# Sequence changes in a nanobody designed against an acyl carrier protein

The target is an acyl carrier protein from Erwiniaceae.

Target sequence: MVDKNIEKSVFDLIETYNGPGLFSSKRPVLKRETDLNDDFRMLPEDAYDLLVKYAETFNLNPKDINFQRYFPDDLSAPHAPITIDLLIRSAEIGVWQDIKL

Starting nanobody, numbered sequentially along the chain: EVQLVESGGGLVKPGGSLRLSCAASGFTVSSYTMAWFRQAPGKEREFVSAIRFFGKTFYADSVKGRFTISRDNAKNSLYLQMNSLRAEDTAVYYCAALGGSVPSPSPPEDYDYWGQGTLVTVSS

A model of the two together, with the target as the first chain:
């Protein structure tokens, strides 16, 4: 088990989605408190792809991760936070640390 | 209790059209990847089409351009518009629901809920 590198591995995975935009010269600094929806503003398709890869990479049960809880179809609807901290803690423990589907 | 109830199957001539419906209860279709599968006599159940969050759709190559999947979140229902039907489309069609953050398309073993099916027969 490579638990001292789990935090780095989670950040490394998320950083693969952190590229410069057409009009942006800066990439946001990702932190444990960064919310993938409200702060990083991932496109839902990218966020879904990330979570599929994340669950596979860290051997989590993909059935536990309720995507719509964090990225609902109605983008104006309230949603739960999905922080990088949640991803790190879940990978360290081996079980999704929020309400399961 | 969760239920998926398919309807709209029947007998149609080649080149014809049918519209299948699937009414869901006990869960919200917008929270799941919704899919259609079909099973012809003596064959394995095969993927037909799926619709994921935010409306992304997937189709088997054999039905691309002829079938259209859609959903109505207000009616908690899934649909399959089947045009230009062929004899090889004859099968029992199943509505299915897949929860979680799993790859798409997925094998039938991964799906959480299934309907009991509706028969489509394409014959002259």
């Amino acid at each position: 088990m490579v638990d001292k590198n789990i935090e780095k591995s989670v950040f490394d995975l998320i950083e693969t989605y952190n590229g410069p935009g057409l009009f942006s010269s800066k990439r946001p600094v990702l932190k444990r408190e960064t919310d993938l929806n409200d702060d990083f503003r991932m496109l839902p398709e990218d966020a879904y792809d990330l979570l599929v890869k994340y669950a596979e990479t860290f051997n989590l049960n993909p059935k536990d991760i309720n995507f719509q809880r964090y990225f609902p179809d109605d983008l104006s609807a309230p949603h739960a936070p999905i922080t990088i901290d949640l991803l790190i803690r879940s990978a360290e423990i081996g079980v999704w640390q929020d309400i399961k589907l | 209790e969760v239920q998926l109830v398919e309807s709209g199957g029947g007998l149609v001539k080649p080149g014809g059209s049918l519209r299948l419906s699937c009414a869901a209860s006990g869960f919200t279709v917008s929270s799941y990847t919704m899919a259609w599968f079909r099973q012809a006599p003596g064959k394995e159940r095969e993927f037909v089409s799926a619709i994921r969050f935010f409306g992304k759709t997937f189709y088997a190559d054999s039905v691309k351009g002829r079938f259209t999947i859609s959903r109505d979140n207000a009616k908690n229902s899934l649909y399959l518009q089947m045009n230009s039907l062929r004899a090889e489309d004859t099968a029992v069609y199943y509505c299915a629901a897949l929860g979680g953050s799993v790859p798409s398309p997925s094998p039938p073993e991964d799906y959480d809920y299934w309907g009991q099916g509706t028969l489509v027969t394409v014959s002259s």

All structures and effects described here are computed, and none has been confirmed by experiment.

## 1. S104T

The first change replaces Ser104 in the binder's CDR3, whose contacts are unknown because the starting design cannot be placed reliably on the target. Predicted binding is improved, and the variant becomes the working design. Thr104 only grazes target Tyr48, so direct contact explains little; its branched side chain may instead steady the loop.

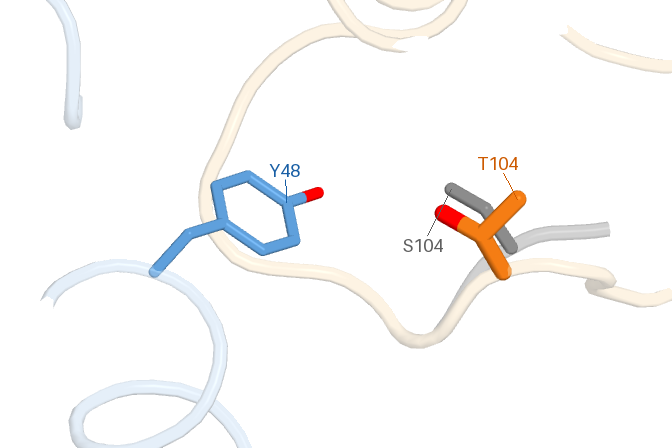
S104T beside target Tyr48, with the old side chain in gray, the new one in orange and the target residue in blue. Only one of the repeated predictions is pictured each time, with dashes for its possible hydrogen bonds; some don't hold up in repeat predictions, and the text doesn't count them.

## 2. S30K

Ser30 in CDR1, which hydrogen-bonds to target Asp73, becomes lysine. Predicted binding is essentially unchanged, and serine stays. Lys30 lies against Asp73 and forms a salt bridge with it, apparently trading one polar contact for another of similar worth.

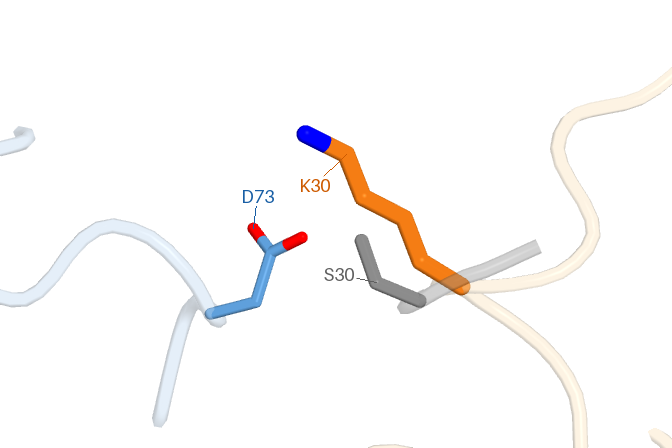
S30K with target Asp73.

## 3. R52V and P103I

Arg52 in CDR2 rests against target Glu45 and Tyr48 and forms salt bridges with Glu45 and Asp49, while Pro103 in CDR3 contacts target Val52. Replacing both is computed to be strongly unfavorable, and the pair is dropped. No reliable binding mode emerges. Loss of positive charge beside an acidic patch and loss of proline's rigidity are both plausible causes.

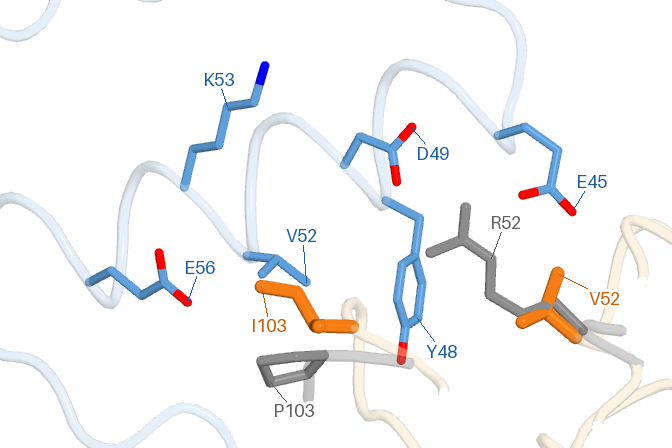
R52V and P103I laid onto the earlier design's pose, near target Glu45, Tyr48, Asp49 and Val52.

## 4. F53P

Proline replaces Phe53 in CDR2, which sits against target Tyr48 and Phe67. The predicted effect is about neutral, and the change is not adopted. Pro53 only brushes target Gln68 and Asp73. Binder Thr33 gains a hydrogen bond to target Tyr48, while the backbone of binder Gly99 loses one to target Lys63. An aromatic ring thus seems dispensable at position 53.

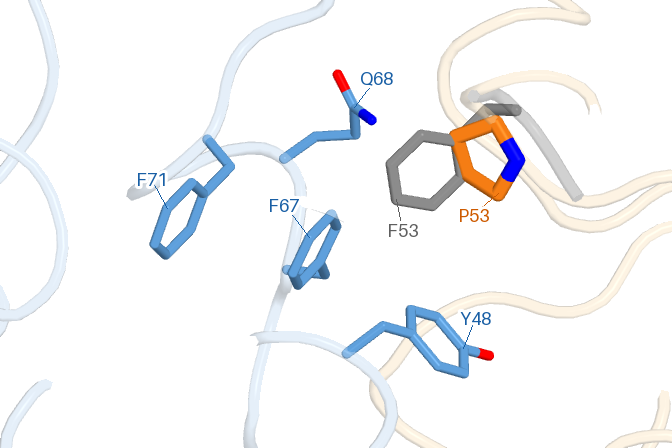
F53P with target Tyr48, Phe67, Gln68 and Phe71.

## 5. S101W

Ser101 in CDR3 makes backbone-to-backbone hydrogen bonds with target Pro62 and Ile65. It also rests on Ile65, and its hydroxyl bonds to that residue's backbone. With tryptophan, predicted binding is much weaker, so serine remains. The complex is no longer modelled with confidence, perhaps because the indole is too bulky where the two backbones run so close.

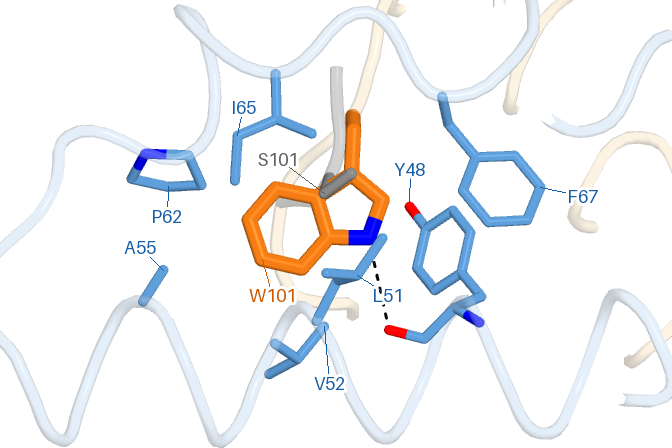
S101W among target Tyr48, Leu51, Val52, Pro62, Ile65 and Phe67.

## 6. S101I and T104S

Isoleucine replaces Ser101, the hydrogen-bond partner of target Pro62 and Ile65, and Thr104, in light contact with target Tyr48, reverts to serine. Predicted binding stays about the same, and neither change is kept.

Ile101 preserves the backbone bond to Pro62 and nestles among target Tyr48, Leu51, Val52, Pro62, Ile65 and Phe67, while Ser104 has no persistent contact. Binder Tyr32 now meets target Leu101, and binder Phe54 and Arg71 gain polar contacts with target Asp73. However, binder Arg52 loses its salt bridge to Asp49, and Gly99 and Gly100 in CDR3 lose backbone bonds to the target. The new hydrophobic packing may be offset by these losses or by the reversion.

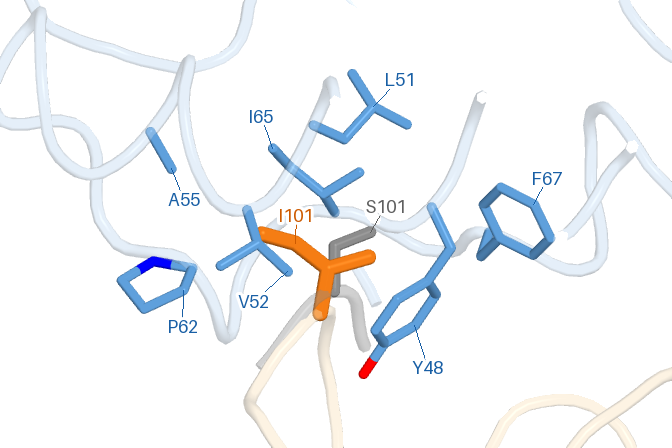
S101I among target Tyr48, Leu51, Val52, Pro62, Ile65 and Phe67.

## 7. R52Y

This variant alters only Arg52, the CDR2 residue that pairs with target Glu45 and Asp49 and leans on Tyr48. The predicted effect is strongly negative, and arginine is retained. The variant has no dependable placement. Tyrosine offers bulk and a hydroxyl but no positive charge, which suggests that size alone is insufficient here.

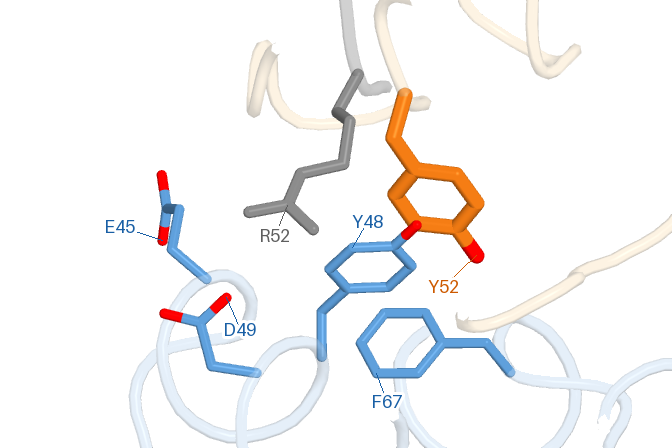
R52Y with target Glu45, Tyr48, Asp49 and Phe67.

## 8. R52N

The same arginine, in contact with target Glu45, Tyr48 and Asp49, becomes asparagine. Predicted binding is greatly reduced, and the change is discarded. The binding mode is again uncertain. A short, neutral amide probably supplies neither the reach nor the charge of arginine, as is also true of valine.

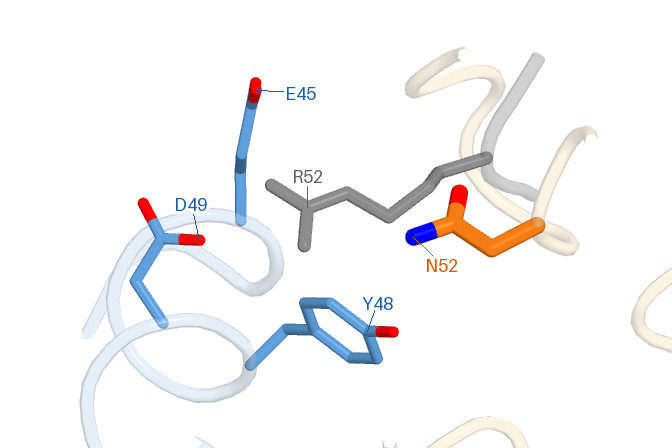
R52N with target Glu45, Tyr48 and Asp49.

## 9. S30A and K56D

Before these changes, Ser30 in CDR1 hydrogen-bonds to target Asp73, and Lys56 in CDR2 lies against target Glu45. The pair is computed to be unfavorable and is not carried forward. New contacts cannot be assigned reliably. Aspartate at position 56 would be expected to repel Glu45, but alanine also removes the polar contact that both serine and lysine provide at position 30, so either change could contribute.

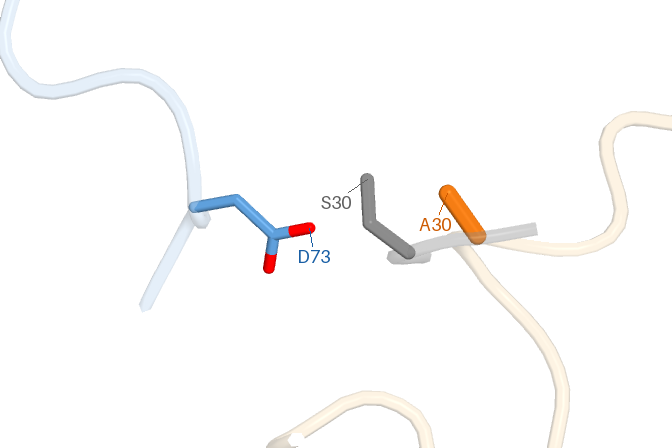
S30A with target Asp73.

## 10. F53W and F54V

Two CDR2 neighbors change together: Phe53, which touches target Tyr48 and Phe67, and Phe54, which covers target Pro44, Glu45, Phe67 and Pro72. Predicted binding is far weaker, and the working design stands. The variant yields no trustworthy complex. Tryptophan may crowd position 53, or valine may be too small to cover the surface beneath Phe54.

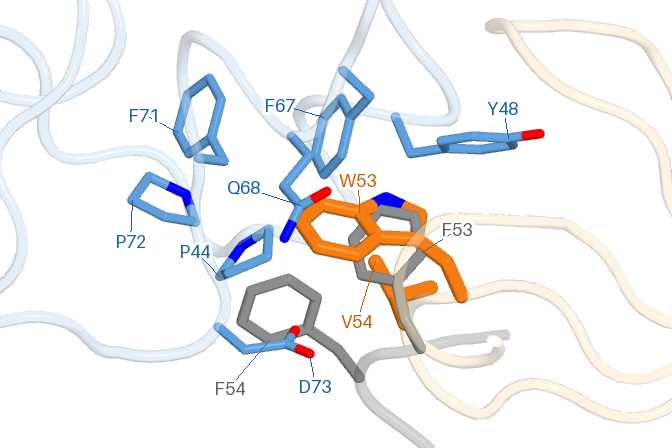
F53W and F54V near target Pro44, Tyr48, Phe67 and Pro72.

## 11. S31H and L98D

Ser31 in CDR1 and Leu98 in CDR3 make only glancing contact with target Gln68 and Lys63, respectively. Changing both has a large negative predicted effect, and both are left as they were. The binder loses its well-defined placement, which such slight contacts do not explain. One possibility is that a charge at the base of CDR3 disturbs the loop.

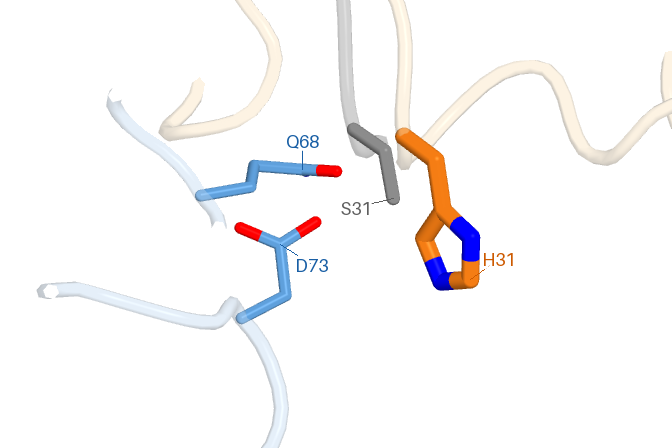
S31H with target Gln68 and Asp73.

## 12. F54P

Phe54 in CDR2, lying across target Pro44, Glu45, Phe67 and Pro72, now changes alone. Proline is computed to be highly unfavorable and is rejected. No convincing arrangement of the complex remains. As with the variant containing F54V, loss of the broad aromatic surface is a likely cause, although proline could also distort the backbone.

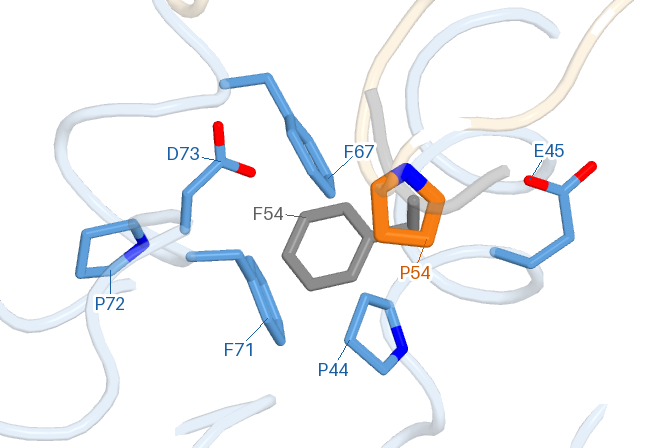
F54P near target Pro44, Glu45, Phe67 and Pro72.

## 13. S101D

Aspartate takes the place of Ser101, which ties CDR3 to the backbone of target Pro62 and Ile65. Predicted binding is sharply reduced, and the variant is set aside. Its contacts are uncertain, but burying a carboxylate among the largely nonpolar target residues around this position would probably be costly.

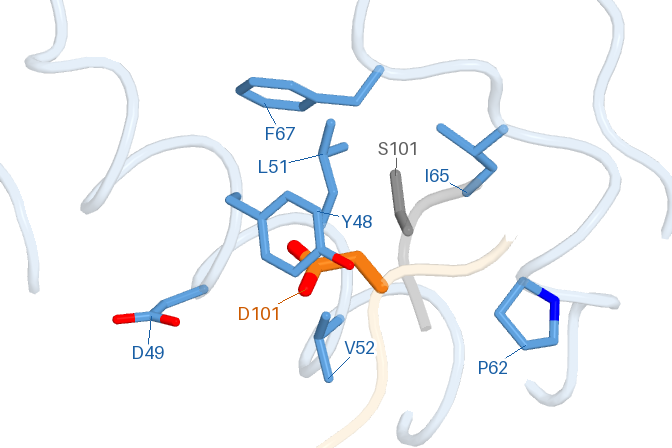
S101D laid onto the earlier design's pose, near target Tyr48, Asp49, Leu51, Val52, Pro62 and Ile65.

## 14. S101V and P107G

Both changes fall in CDR3, where Ser101 bonds to target Pro62 and Ile65 and Pro107 has no lasting target contact. Predicted binding is stronger, and both enter the working design.

Val101 keeps the backbone bond to Pro62 and fits against target Tyr48, Leu51, Val52, Pro62 and Ile65; Gly107 has no consistent partner. Binder Lys56 exchanges packing for a salt bridge with target Glu45. Target Asp73 gains a hydrogen bond to the backbone of binder Phe54 and a salt bridge to framework Arg71. The salt bridge from binder Arg52 to Asp49 and the backbone bond from binder Gly100 to Tyr48 are lost.

Valine plausibly fills the hydrophobic pocket without tryptophan's bulk or aspartate's charge. Glycine may also help the loop adjust, and the two contributions cannot be separated.

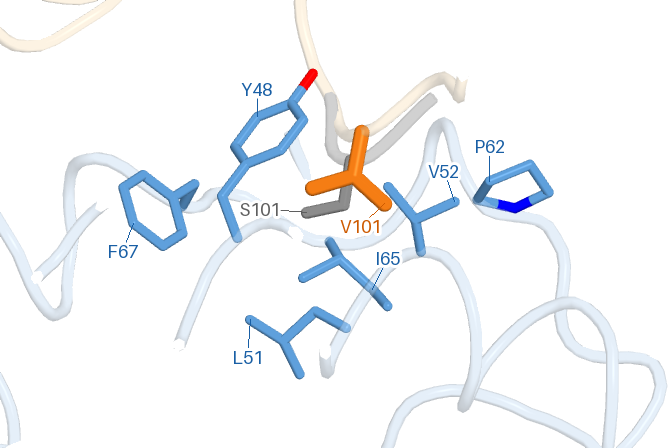
S101V among target Tyr48, Leu51, Val52, Pro62, Ile65 and Phe67.

## 15. F58Y

This change adds a hydroxyl to Phe58, a CDR2 residue with no stable contact to the target. The predicted effect is strongly negative, and phenylalanine stays. The binder can no longer be positioned with confidence. Interface contacts offer no explanation, though the hydroxyl might upset packing within the nanobody.

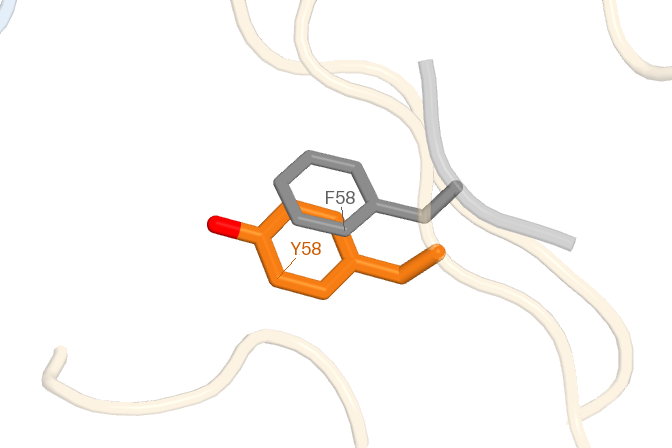
F58Y, with no target residue near enough to be drawn.

## 16. F53V

Valine replaces Phe53 in CDR2, the neighbor of target Tyr48 and Phe67. The change is computed to be favorable and joins the working design. Val53 keeps both contacts, and binder Phe54 gains packing against target Glu45, Tyr48 and Phe67 while giving up its contacts with Asp73. Binder Ser31 no longer rests on target Gln68. A smaller side chain may let Phe54 settle onto the helical surface, and valine, unlike proline, still reaches both aromatic residues.

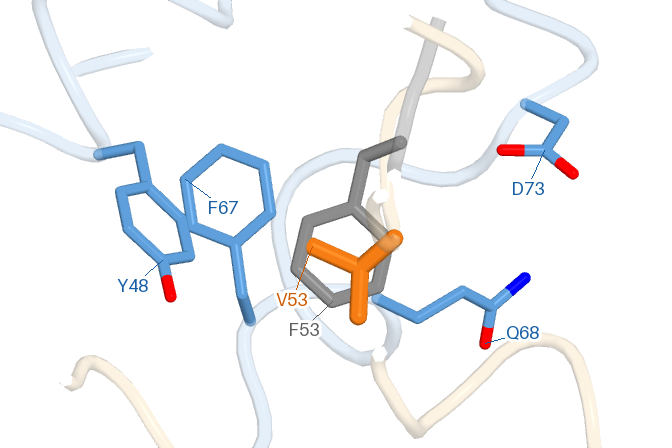
F53V with target Tyr48, Phe67, Gln68 and Asp73.

## The resulting design

The best design overall is variant 16, which carries F53V, S101V, S104T and P107G. Its predicted binding is far stronger than that of the starting nanobody, and its interface is modelled with moderate confidence.

Final sequence: EVQLVESGGGLVKPGGSLRLSCAASGFTVSSYTMAWFRQAPGKEREFVSAIRVFGKTFYADSVKGRFTISRDNAKNSLYLQMNSLRAEDTAVYYCAALGGVVPTPSGPEDYDYWGQGTLVTVSS

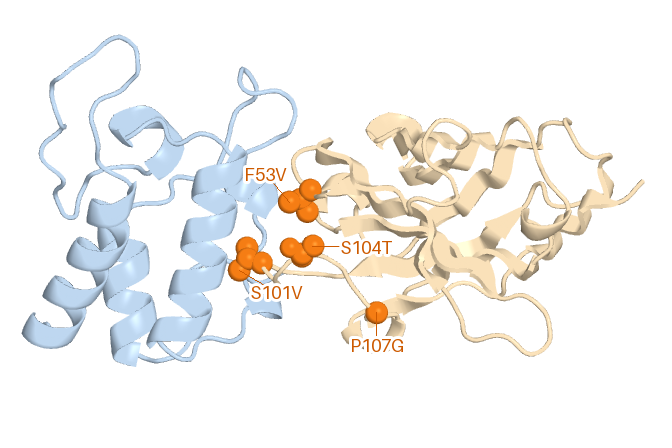
The whole final complex, with the target in pale blue, the binder in pale orange and side chains that differ from the start as orange spheres.

## What the predictions favor

The predictions favor compact hydrophobic side chains against the target surface around Tyr48. Binder Val101 occupies the pocket that Tyr48 forms with Leu51, Val52, Pro62 and Ile65, supported by CDR3 backbone hydrogen bonds and by Pro103, although its benefit is seen only together with Gly107. In CDR2, the preferred pairing is a small Val53 beside an aromatic Phe54, both against target Tyr48 and Phe67.

Complementary charges surround this core: binder Lys56, Arg71 and Asp112 pair with target Glu45, Asp73 and Lys63, respectively, though the last two pairs are not tested directly. Arginine is favored over every alternative tried at binder position 52. In the final model it only packs against Tyr48, so its shape may matter as well as its charge.

The predictions argue against a very bulky or acidic residue at binder position 101, against replacing Arg52 or Phe54 and, less certainly, against an acid at position 56. They also favor Phe58 over tyrosine and Thr104 over serine, so even small changes at positions with little or no target contact deserve care.